The binder covered a patch of helices and loops on PTS sugar transporter subunit IIB from Coriobacteriales, a largely nonpolar surface with lysines at its edges. All structures were predicted, and the outcomes rest on computed assessments of their interfaces, not on measurements.

Target sequence: MANKRVIIACGNGVATSTVVAAKVKDYCAANGVSIDVTQCRMIELHDKADDYDLVVTTGKFSDPDIKTPCIMAISLLTGINEEPTLQKIVAALQD

Starting nanobody (VHH): QVQLVESGGGLVQAGGSLRLSCAASGFTISTYTVAWYRQAPGKEREWVAAISSGGDDTRYADSVKGRFTISRDNAKNTVYLQMNSLKPEDTAVYYCNVYREDGGDLEEEYWGQGTQVTVSA

Backbone model:
């Protein structure tokens, strides 16, 4: 069974994306979901997003040509009230 | 009906101060985390600061720590960003937005027009 593929884009630089990615990966693993995480810049999402099972962003992303579901995970960037966002991510990957 | 209005921007010299306001109408801001963002020309919008619904948890991007202070007055349905020791690199349009602390969706984006901050050398 292949891992779910998650792409993460943050507008605040690579270090921010790495922190968000670690939070998502750790929480998914704790809930029985193994994921492969790719980090990119926001501008790259238009070219990459449909190769993935889920897009996670900390900034606005809207593209009518992209079919992959997107969760805006600003709470993982700010650090305030992260758990409901993490639950939503896990739920999107278990479907 | 639901609206966030940013104000308080302007032109200021480096080292100066400004206080931005984010006023909500059509809903009560007291149950939301509020975040400030900024966008300089040709750059992506970036997060600046956030404050929890009760005001007891505040967080800042590294680039503004020690210089900016976020606060809220729930009775006035308003959030503030006090910006001190301003630098030319703080020049941007500043926006506020909210997110639900329970992970629920906002069906519409509530971005306002923003308020321009320009810091001259």
């Amino acid at each position: 069974m292949a891992n779910k593929r998650v792409i993460i884009a943050c507008g605040n630089g690579v270090a921010t994306s790495t922190v968000v990615a670690a939070k998502v990966k750790d929480y998914c693993a704790a809930n029985g979901v193994s994921i492969d995480v790719t980090q990119c810049r926001m501008i790259e999402l238009h070219d990459k997003a449909d190769d993935y099972d889920l897009v996670v962003t900390t900034g606005k992303f809207s593209d009518p040509d992209i079919k992959t579901p997107c969760i805006m995970a600003i709470s993982l960037l700010t650090g305030i009230n992260e758990e409901p966002t993490l639950q939503k991510i896990v739920a999107a990957l278990q479907d | 009906q639901v609206q966030l209005v940013e104000s308080g921007g302007g032109l200021v010299q480096a080292g100066g101060s400004l206080r931005l306001s984010c006023a909500a109408s059509g809903f009560t801001i007291s149950t939301y985390t509020v975040a400030w963002y900024r966008q300089a020309p040709g750059k992506e919008r970036e997060w600046v600061a956030a404050i929890s619904s009760g005001g007891d948890d505040t967080r800042y991007a590294d680039s503004v720590k020690g210089r900016f202070t976020i606060s809220r007055d729930n009775a006035k349905n308003t959030v503030y960003l006090q910006m001190n020791s301003l630098k030319p690199e703080d020049t941007a349009v500043y926006y506020c937005n909210v997110y639900r602390e329970d992970g629920g969706d906002l069906e519409e984006e509530y971005w306002g027009q923003g308020t321009q901050v320009t810091v001259s050398a």

Residues were numbered sequentially along each chain, without an antibody numbering scheme. At the start, the nanobody's framework lay against target I74, L77 and T78, while CDR1 and CDR2 met target I80. CDR3 touched the same stretch and reached target K60 and K88. Each candidate carried one binder substitution and was compared with the parent sequence, the best design up to that point.

Y99F, in CDR3, reduced predicted binding. The tyrosine had rested against target I74, S75 and T78 and formed hydrogen bonds to T78 and the backbone of I80. Phenylalanine kept only the I74 contact. Since it differs by just a hydroxyl, that group probably anchored the ring at the polar edge of the patch.

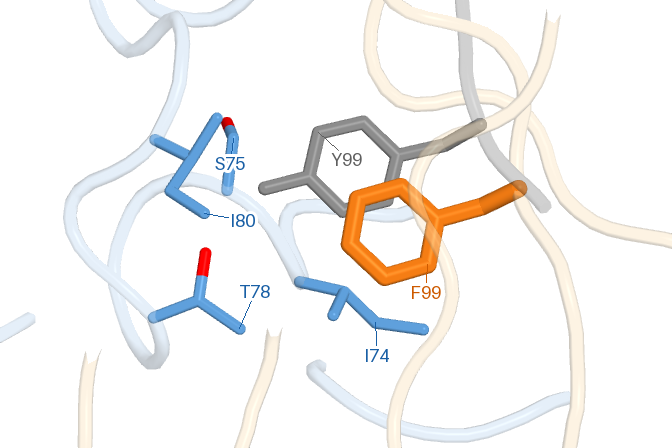
Y99F beside target I74, S75, T78 and I80, with the old side chain in gray, the new one in orange and target residues in blue. Here and below, any dashes link polar atoms that lie close in one sampled model; the description keeps to bonds found in a majority of the models.

With Y99K, the candidate underperformed in silico by a wide margin. No reliable docking arrangement emerged, so the lysine's contacts could not be read. A flexible, charged chain was presumably a poor replacement for a ring lying against target I74.

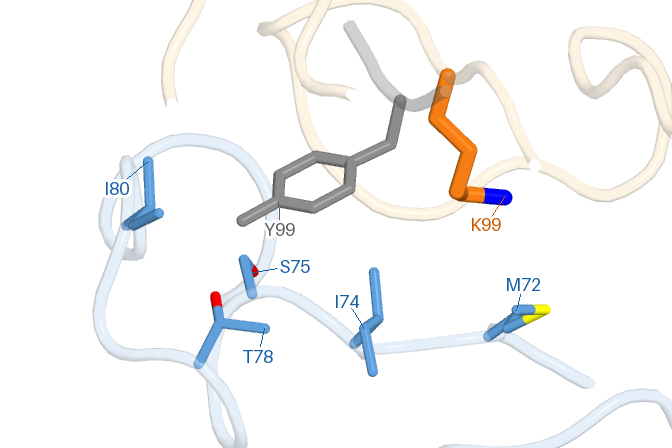
Y99K with target M72, I74, S75, T78 and I80.

D105E, also in CDR3, left predicted binding unchanged. The aspartate's salt bridge to target K88 gave way to a contact between the longer glutamate and target M72. Either the exchange was even or the salt bridge had contributed little.

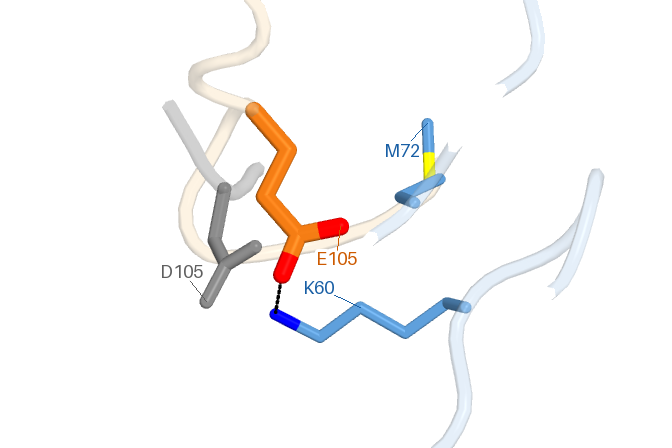
D105E near target K60 and M72, with the old binder overlaid on the new pose.

The CDR3 substitution G103N improved predicted binding. Glycine had only grazed target P84 and K88, and asparagine likewise only grazed K88, but the nanobody settled differently. Framework Y37 moved from target I74 to L77, E44 met target A15, and R45 gained a hydrogen bond to the backbone of target N12. The benefit seemed indirect, perhaps because replacing a flexible glycine altered the loop's shape. This candidate became the parent sequence.

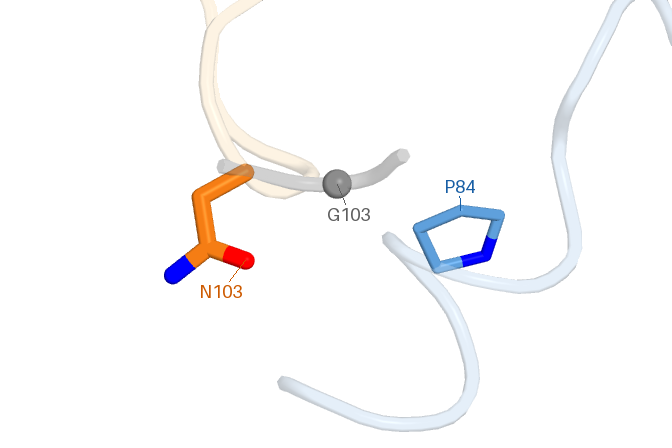
G103N near target P84.

Predicted binding held steady with D105L. In the new parent, the aspartate touched target I71, hydrogen-bonded to the backbone of M72 and formed a salt bridge with K88. Leucine merely leaned against K88, suggesting that a negative charge was dispensable here.

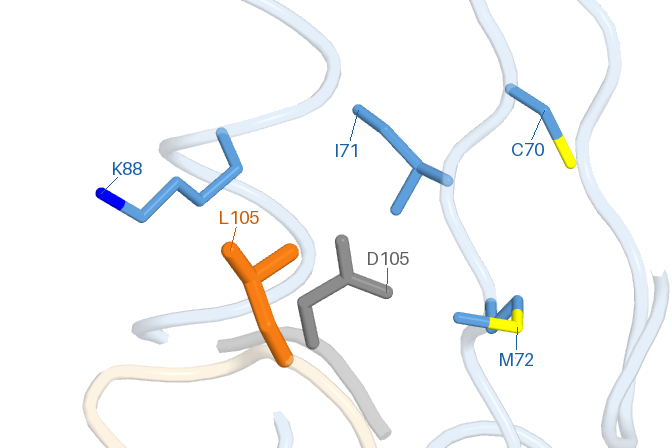
D105L with target C70, I71, M72 and K88.

The R59D candidate, altered in CDR2, was predicted to bind more weakly. Arginine had lain along target I80 and donated a hydrogen bond to the backbone of G79. Aspartate, much shorter and unable to donate that bond, hardly reached either residue, which probably accounted for the decline.

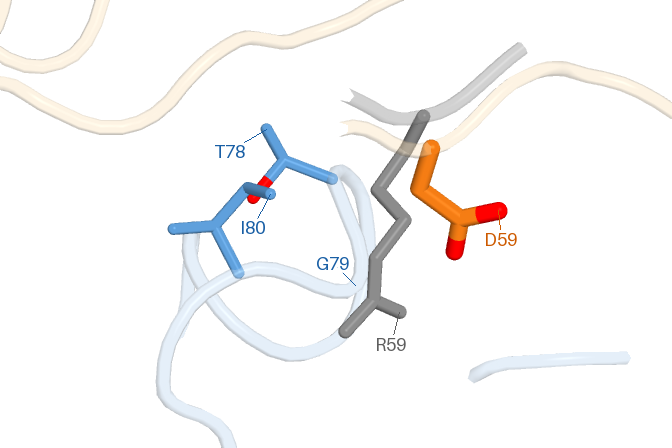
R59D beside target T78, G79 and I80.

D105S made no appreciable difference to predicted binding. Serine replaced the aspartate's contacts with a hydrogen bond to target K88. Acidic, nonpolar and small polar replacements had now all fared alike, so the position appeared permissive despite its contacts.

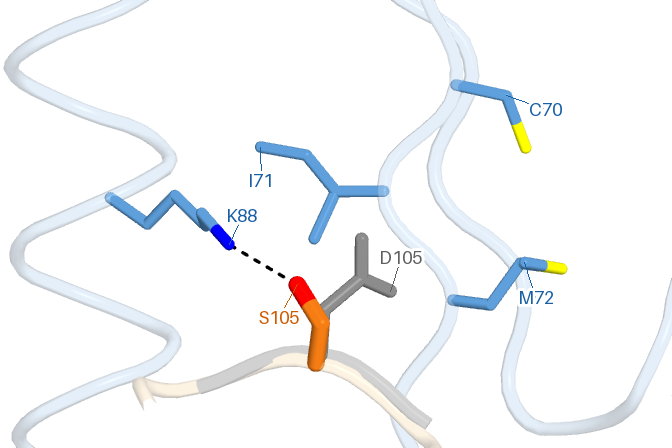
D105S with target C70, I71, M72 and K88.

N97A, at the base of CDR3, sharply reduced predicted binding. Asparagine had only brushed target I74, and alanine made no consistent contact. The binder nevertheless moved, losing the framework contacts of Y37 with target V14, E44 with A15 and R45 with N12. The asparagine may have supported the binder's own structure in a way that preserved this placement.

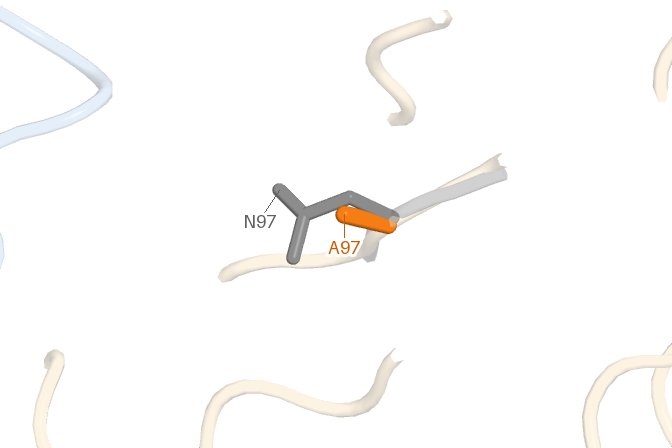
N97A, with the old binder overlaid on the new pose and no target residue close enough to draw.

A35T, in CDR1, underperformed in silico. Both side chains made only marginal contact with target T78. Elsewhere, binder T33 lost target I80 and R45 lost its backbone bond to target A15, although binder E101 gained hydrogen bonds. The branched threonine may have disturbed its neighbours, but the contacts offered no clear explanation.

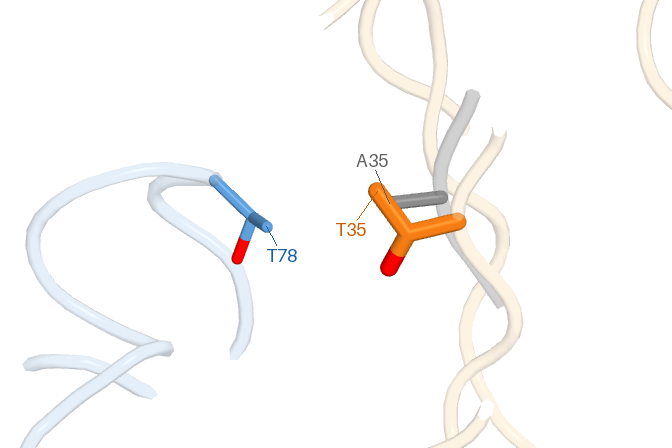
A35T near target T78.

The CDR3 candidate L106D outperformed the parent sequence in silico. Leucine had touched target G59, K60 and M72 and shared a backbone hydrogen bond with M72, whereas aspartate had no lasting target contact. Meanwhile binder E101 gained contacts with target M72 and A73, and Y99 regained target S75. Exchanging a nonpolar residue for one suited to solvent may have let the loop rearrange in favor of E101. The new parent sequence carried both G103N and L106D.

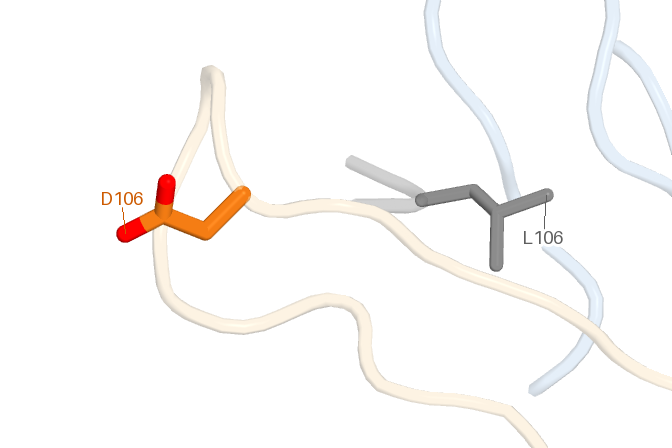
L106D, with the old binder overlaid on the new pose and no target residue within drawing range.

Predicted binding fell steeply with A50D in CDR2. The alanine had fitted against target T78 and I80, and the variant could not be placed on the target with confidence. A larger, charged group in this snug spot would probably be crowded and stripped of water without a compensating partner.

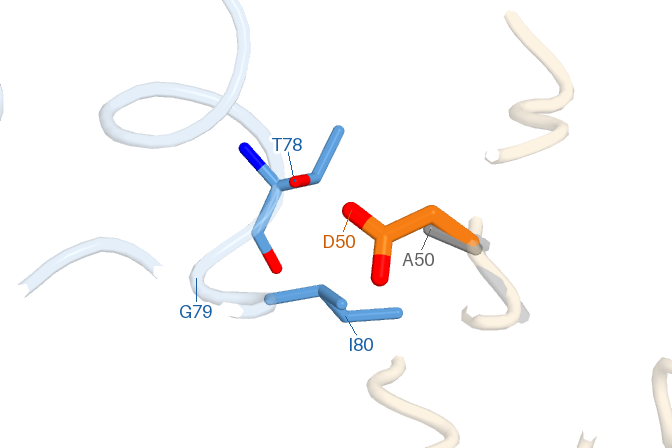
A50D beside target T78, G79 and I80, with the variant overlaid on the earlier design's pose.

Y99L was predicted to bind much more weakly. Leucine retained target I74 but lost the tyrosine's contacts with S75 and T78, including the hydrogen bond to T78. The binder also shifted, pulling framework Y37 away from target V14 and L77. Nonpolar bulk alone apparently could not replace the ring and its hydroxyl.

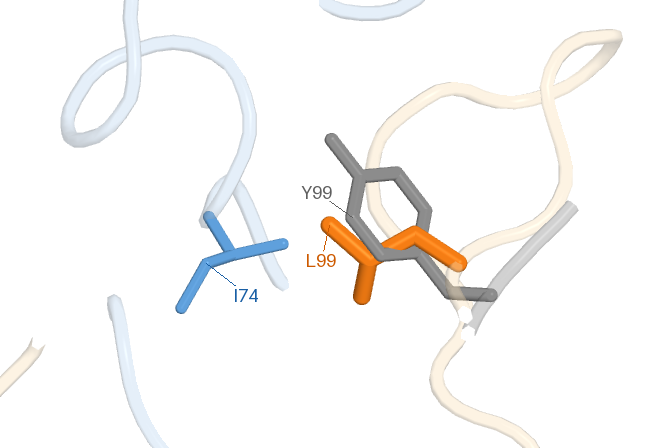
Y99L beside target I74, with the old binder overlaid on the new pose.

R59V reduced predicted binding substantially. Valine still touched target I80 but could not supply the hydrogen bond to the G79 backbone, and binder E101 lost its hold on target M72, A73 and the I74 backbone. Together with R59D, this suggested that the position needed arginine's reach and its ability to donate a hydrogen bond.

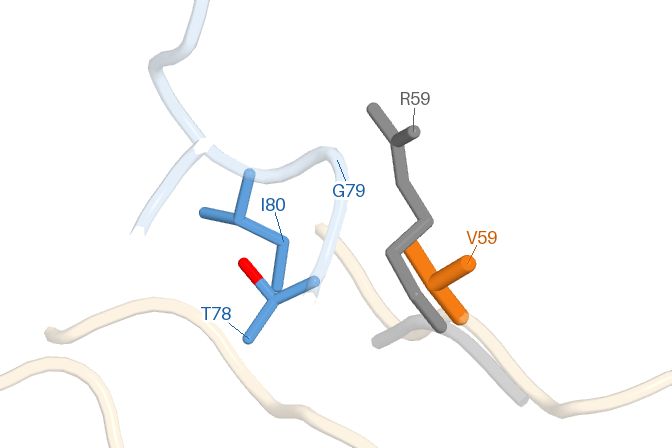
R59V with target T78, G79 and I80.

Reversing a CDR3 charge with E107R gave a candidate that underperformed in silico. Glutamate had touched target M72 and formed a salt bridge with K88, while arginine placed a positive charge near that lysine. Repulsion was a likely cause. Binder D105 picked up a salt bridge to K88, but E101 lost contacts with target M72 and A73.

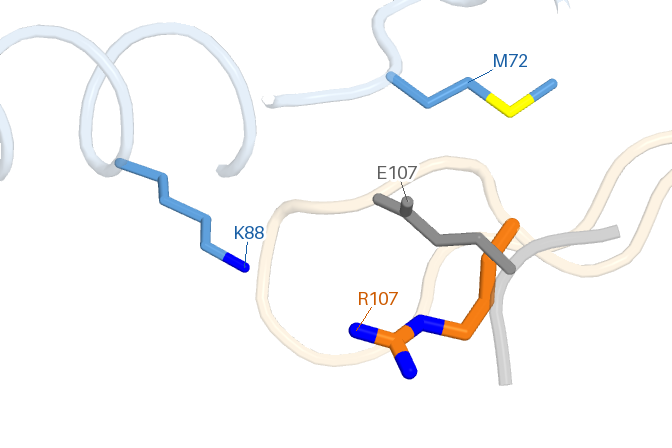
E107R near target M72 and K88.

With I51V in CDR2, predicted binding was essentially unchanged. Isoleucine and valine both sat at the fringe of target I80, and no other contacts changed. The missing carbon evidently mattered little to the interface.

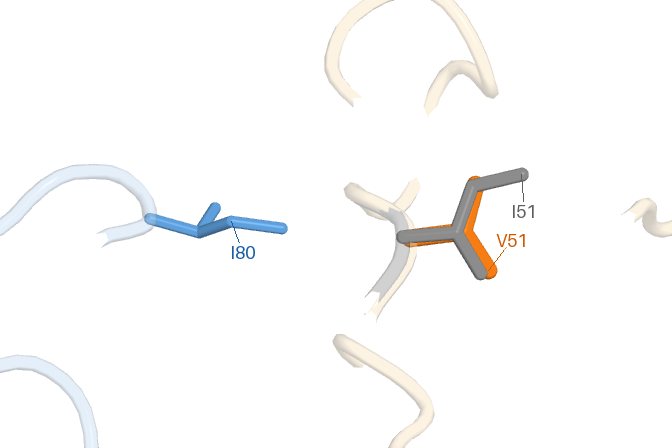
I51V near target I80.

The CDR3 substitution E109D greatly reduced predicted binding. Glutamate had lain against target G59 and I74 and hydrogen-bonded to the backbone of K60. Aspartate scarcely reached K60, and binder R45 and E101 also lost contacts. Because the charge was preserved, side-chain length seemed to be what counted.

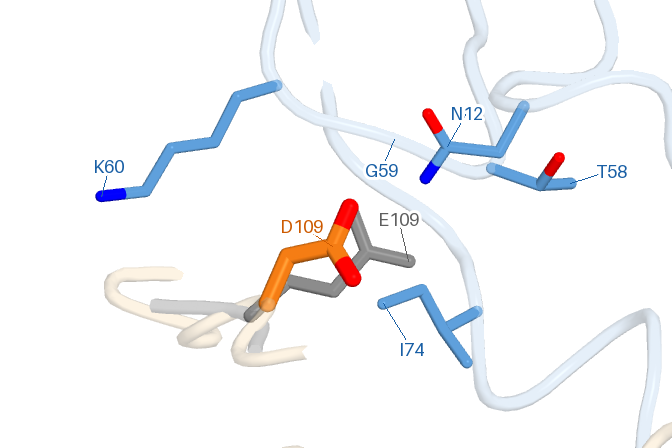
E109D with target N12, T58, G59, K60 and I74.

R100G, in CDR3, fared far worse than the parent sequence in silico. Arginine had only skimmed target M72, and glycine made no persistent contact, so direct contacts explained little. Neighbouring binder E101, however, lost target M72, A73 and the I74 backbone. Glycine may have loosened the segment that positioned it.

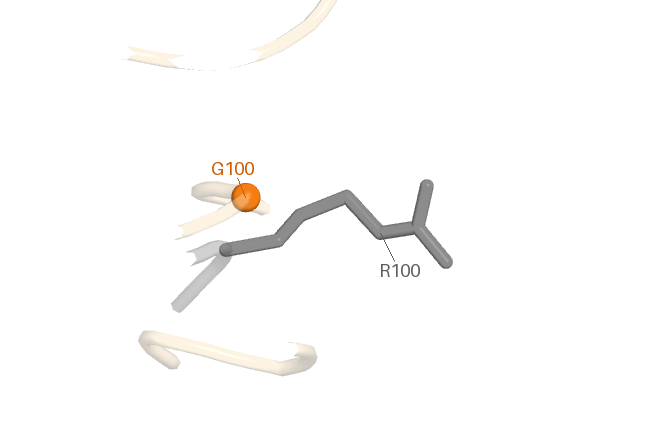
R100G, with no target residue close enough to draw.

The E101T candidate was predicted to bind far more weakly. This CDR3 glutamate had run along target M72 through S75, hydrogen-bonding to the backbones of I74 and S75 and the side chains of S75 and T85, while its own backbone bonded to K88. Threonine merely grazed target N81. It probably lacked both the reach and the carboxylate needed to sustain this network.

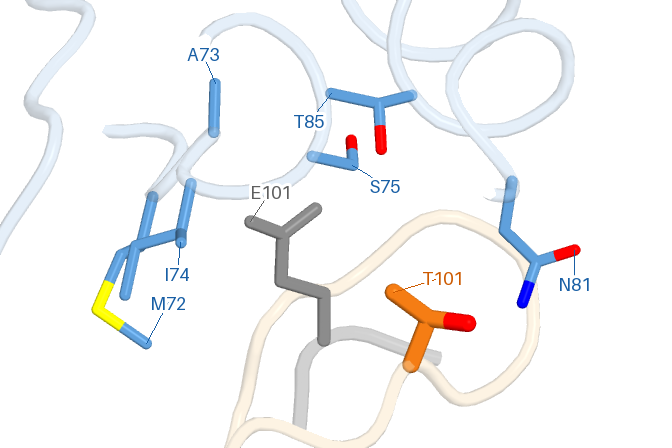
E101T with target M72, A73, I74, S75, N81 and T85.

Y99I also lowered predicted binding by a large margin. Like leucine, isoleucine kept target I74 while losing S75 and T78, and the binder shifted, with Y37 and E44 leaving target V14 and A15, respectively. No replacement tried here reproduced the tyrosine's combination of a flat ring and a hydrogen-bonding tip.

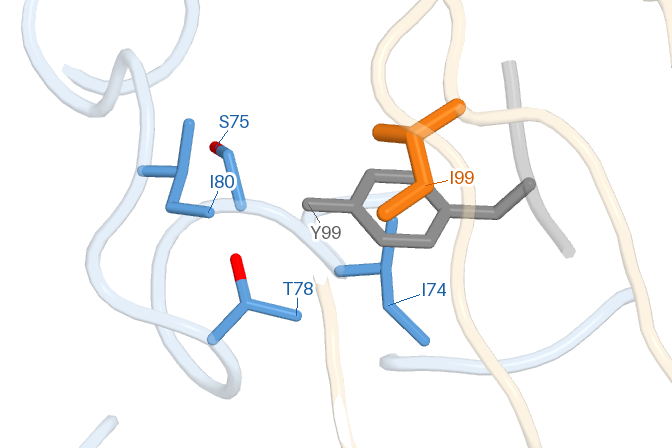
Y99I beside target I74, S75, T78 and I80.

The best design overall carried G103N and L106D. It far outperformed the starting nanobody in silico, and its interface was predicted with confidence.

Final sequence: QVQLVESGGGLVQAGGSLRLSCAASGFTISTYTVAWYRQAPGKEREWVAAISSGGDDTRYADSVKGRFTISRDNAKNTVYLQMNSLKPEDTAVYYCNVYREDNGDDEEEYWGQGTQVTVSA

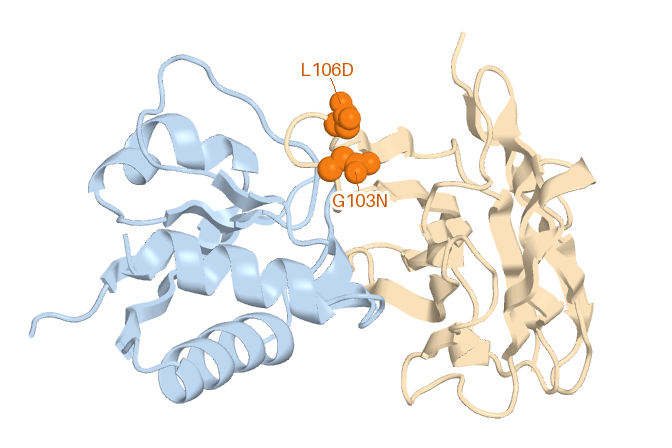
The final complex, with the target in pale blue, the binder in pale orange and the side chains that differ from the start as orange spheres.

For this target, the predictions favored a binder that covered the nonpolar surface around I74 and I80 while satisfying the polar groups beside it. In CDR3, that meant tyrosine at binder position 99, spanning target I74 to T78, and glutamates at 101 and 109, long enough to reach the target backbone. An acidic residue at binder 107 suited target K88, and binder E108 paired with target K60. In CDR2, the models preferred a small, uncharged residue at 50 and arginine at 59, reaching target G79 across I80. Framework Y37, E44, R45 and W111 covered the target's N12 to A15 loop, although they were never varied.

The predictions also favored asparagine at binder 103 and aspartate at 106, along with retaining A35, N97 and R100, all of which had little direct contact and may have acted through the binder's shape. Binder position 105 tolerated varied chemistry, and 51 accepted a conservative change. The models argued against replacing Y99, shortening R59, E101 or E109, burying a charge against target T78 and I80, or placing a positive charge beside target K88.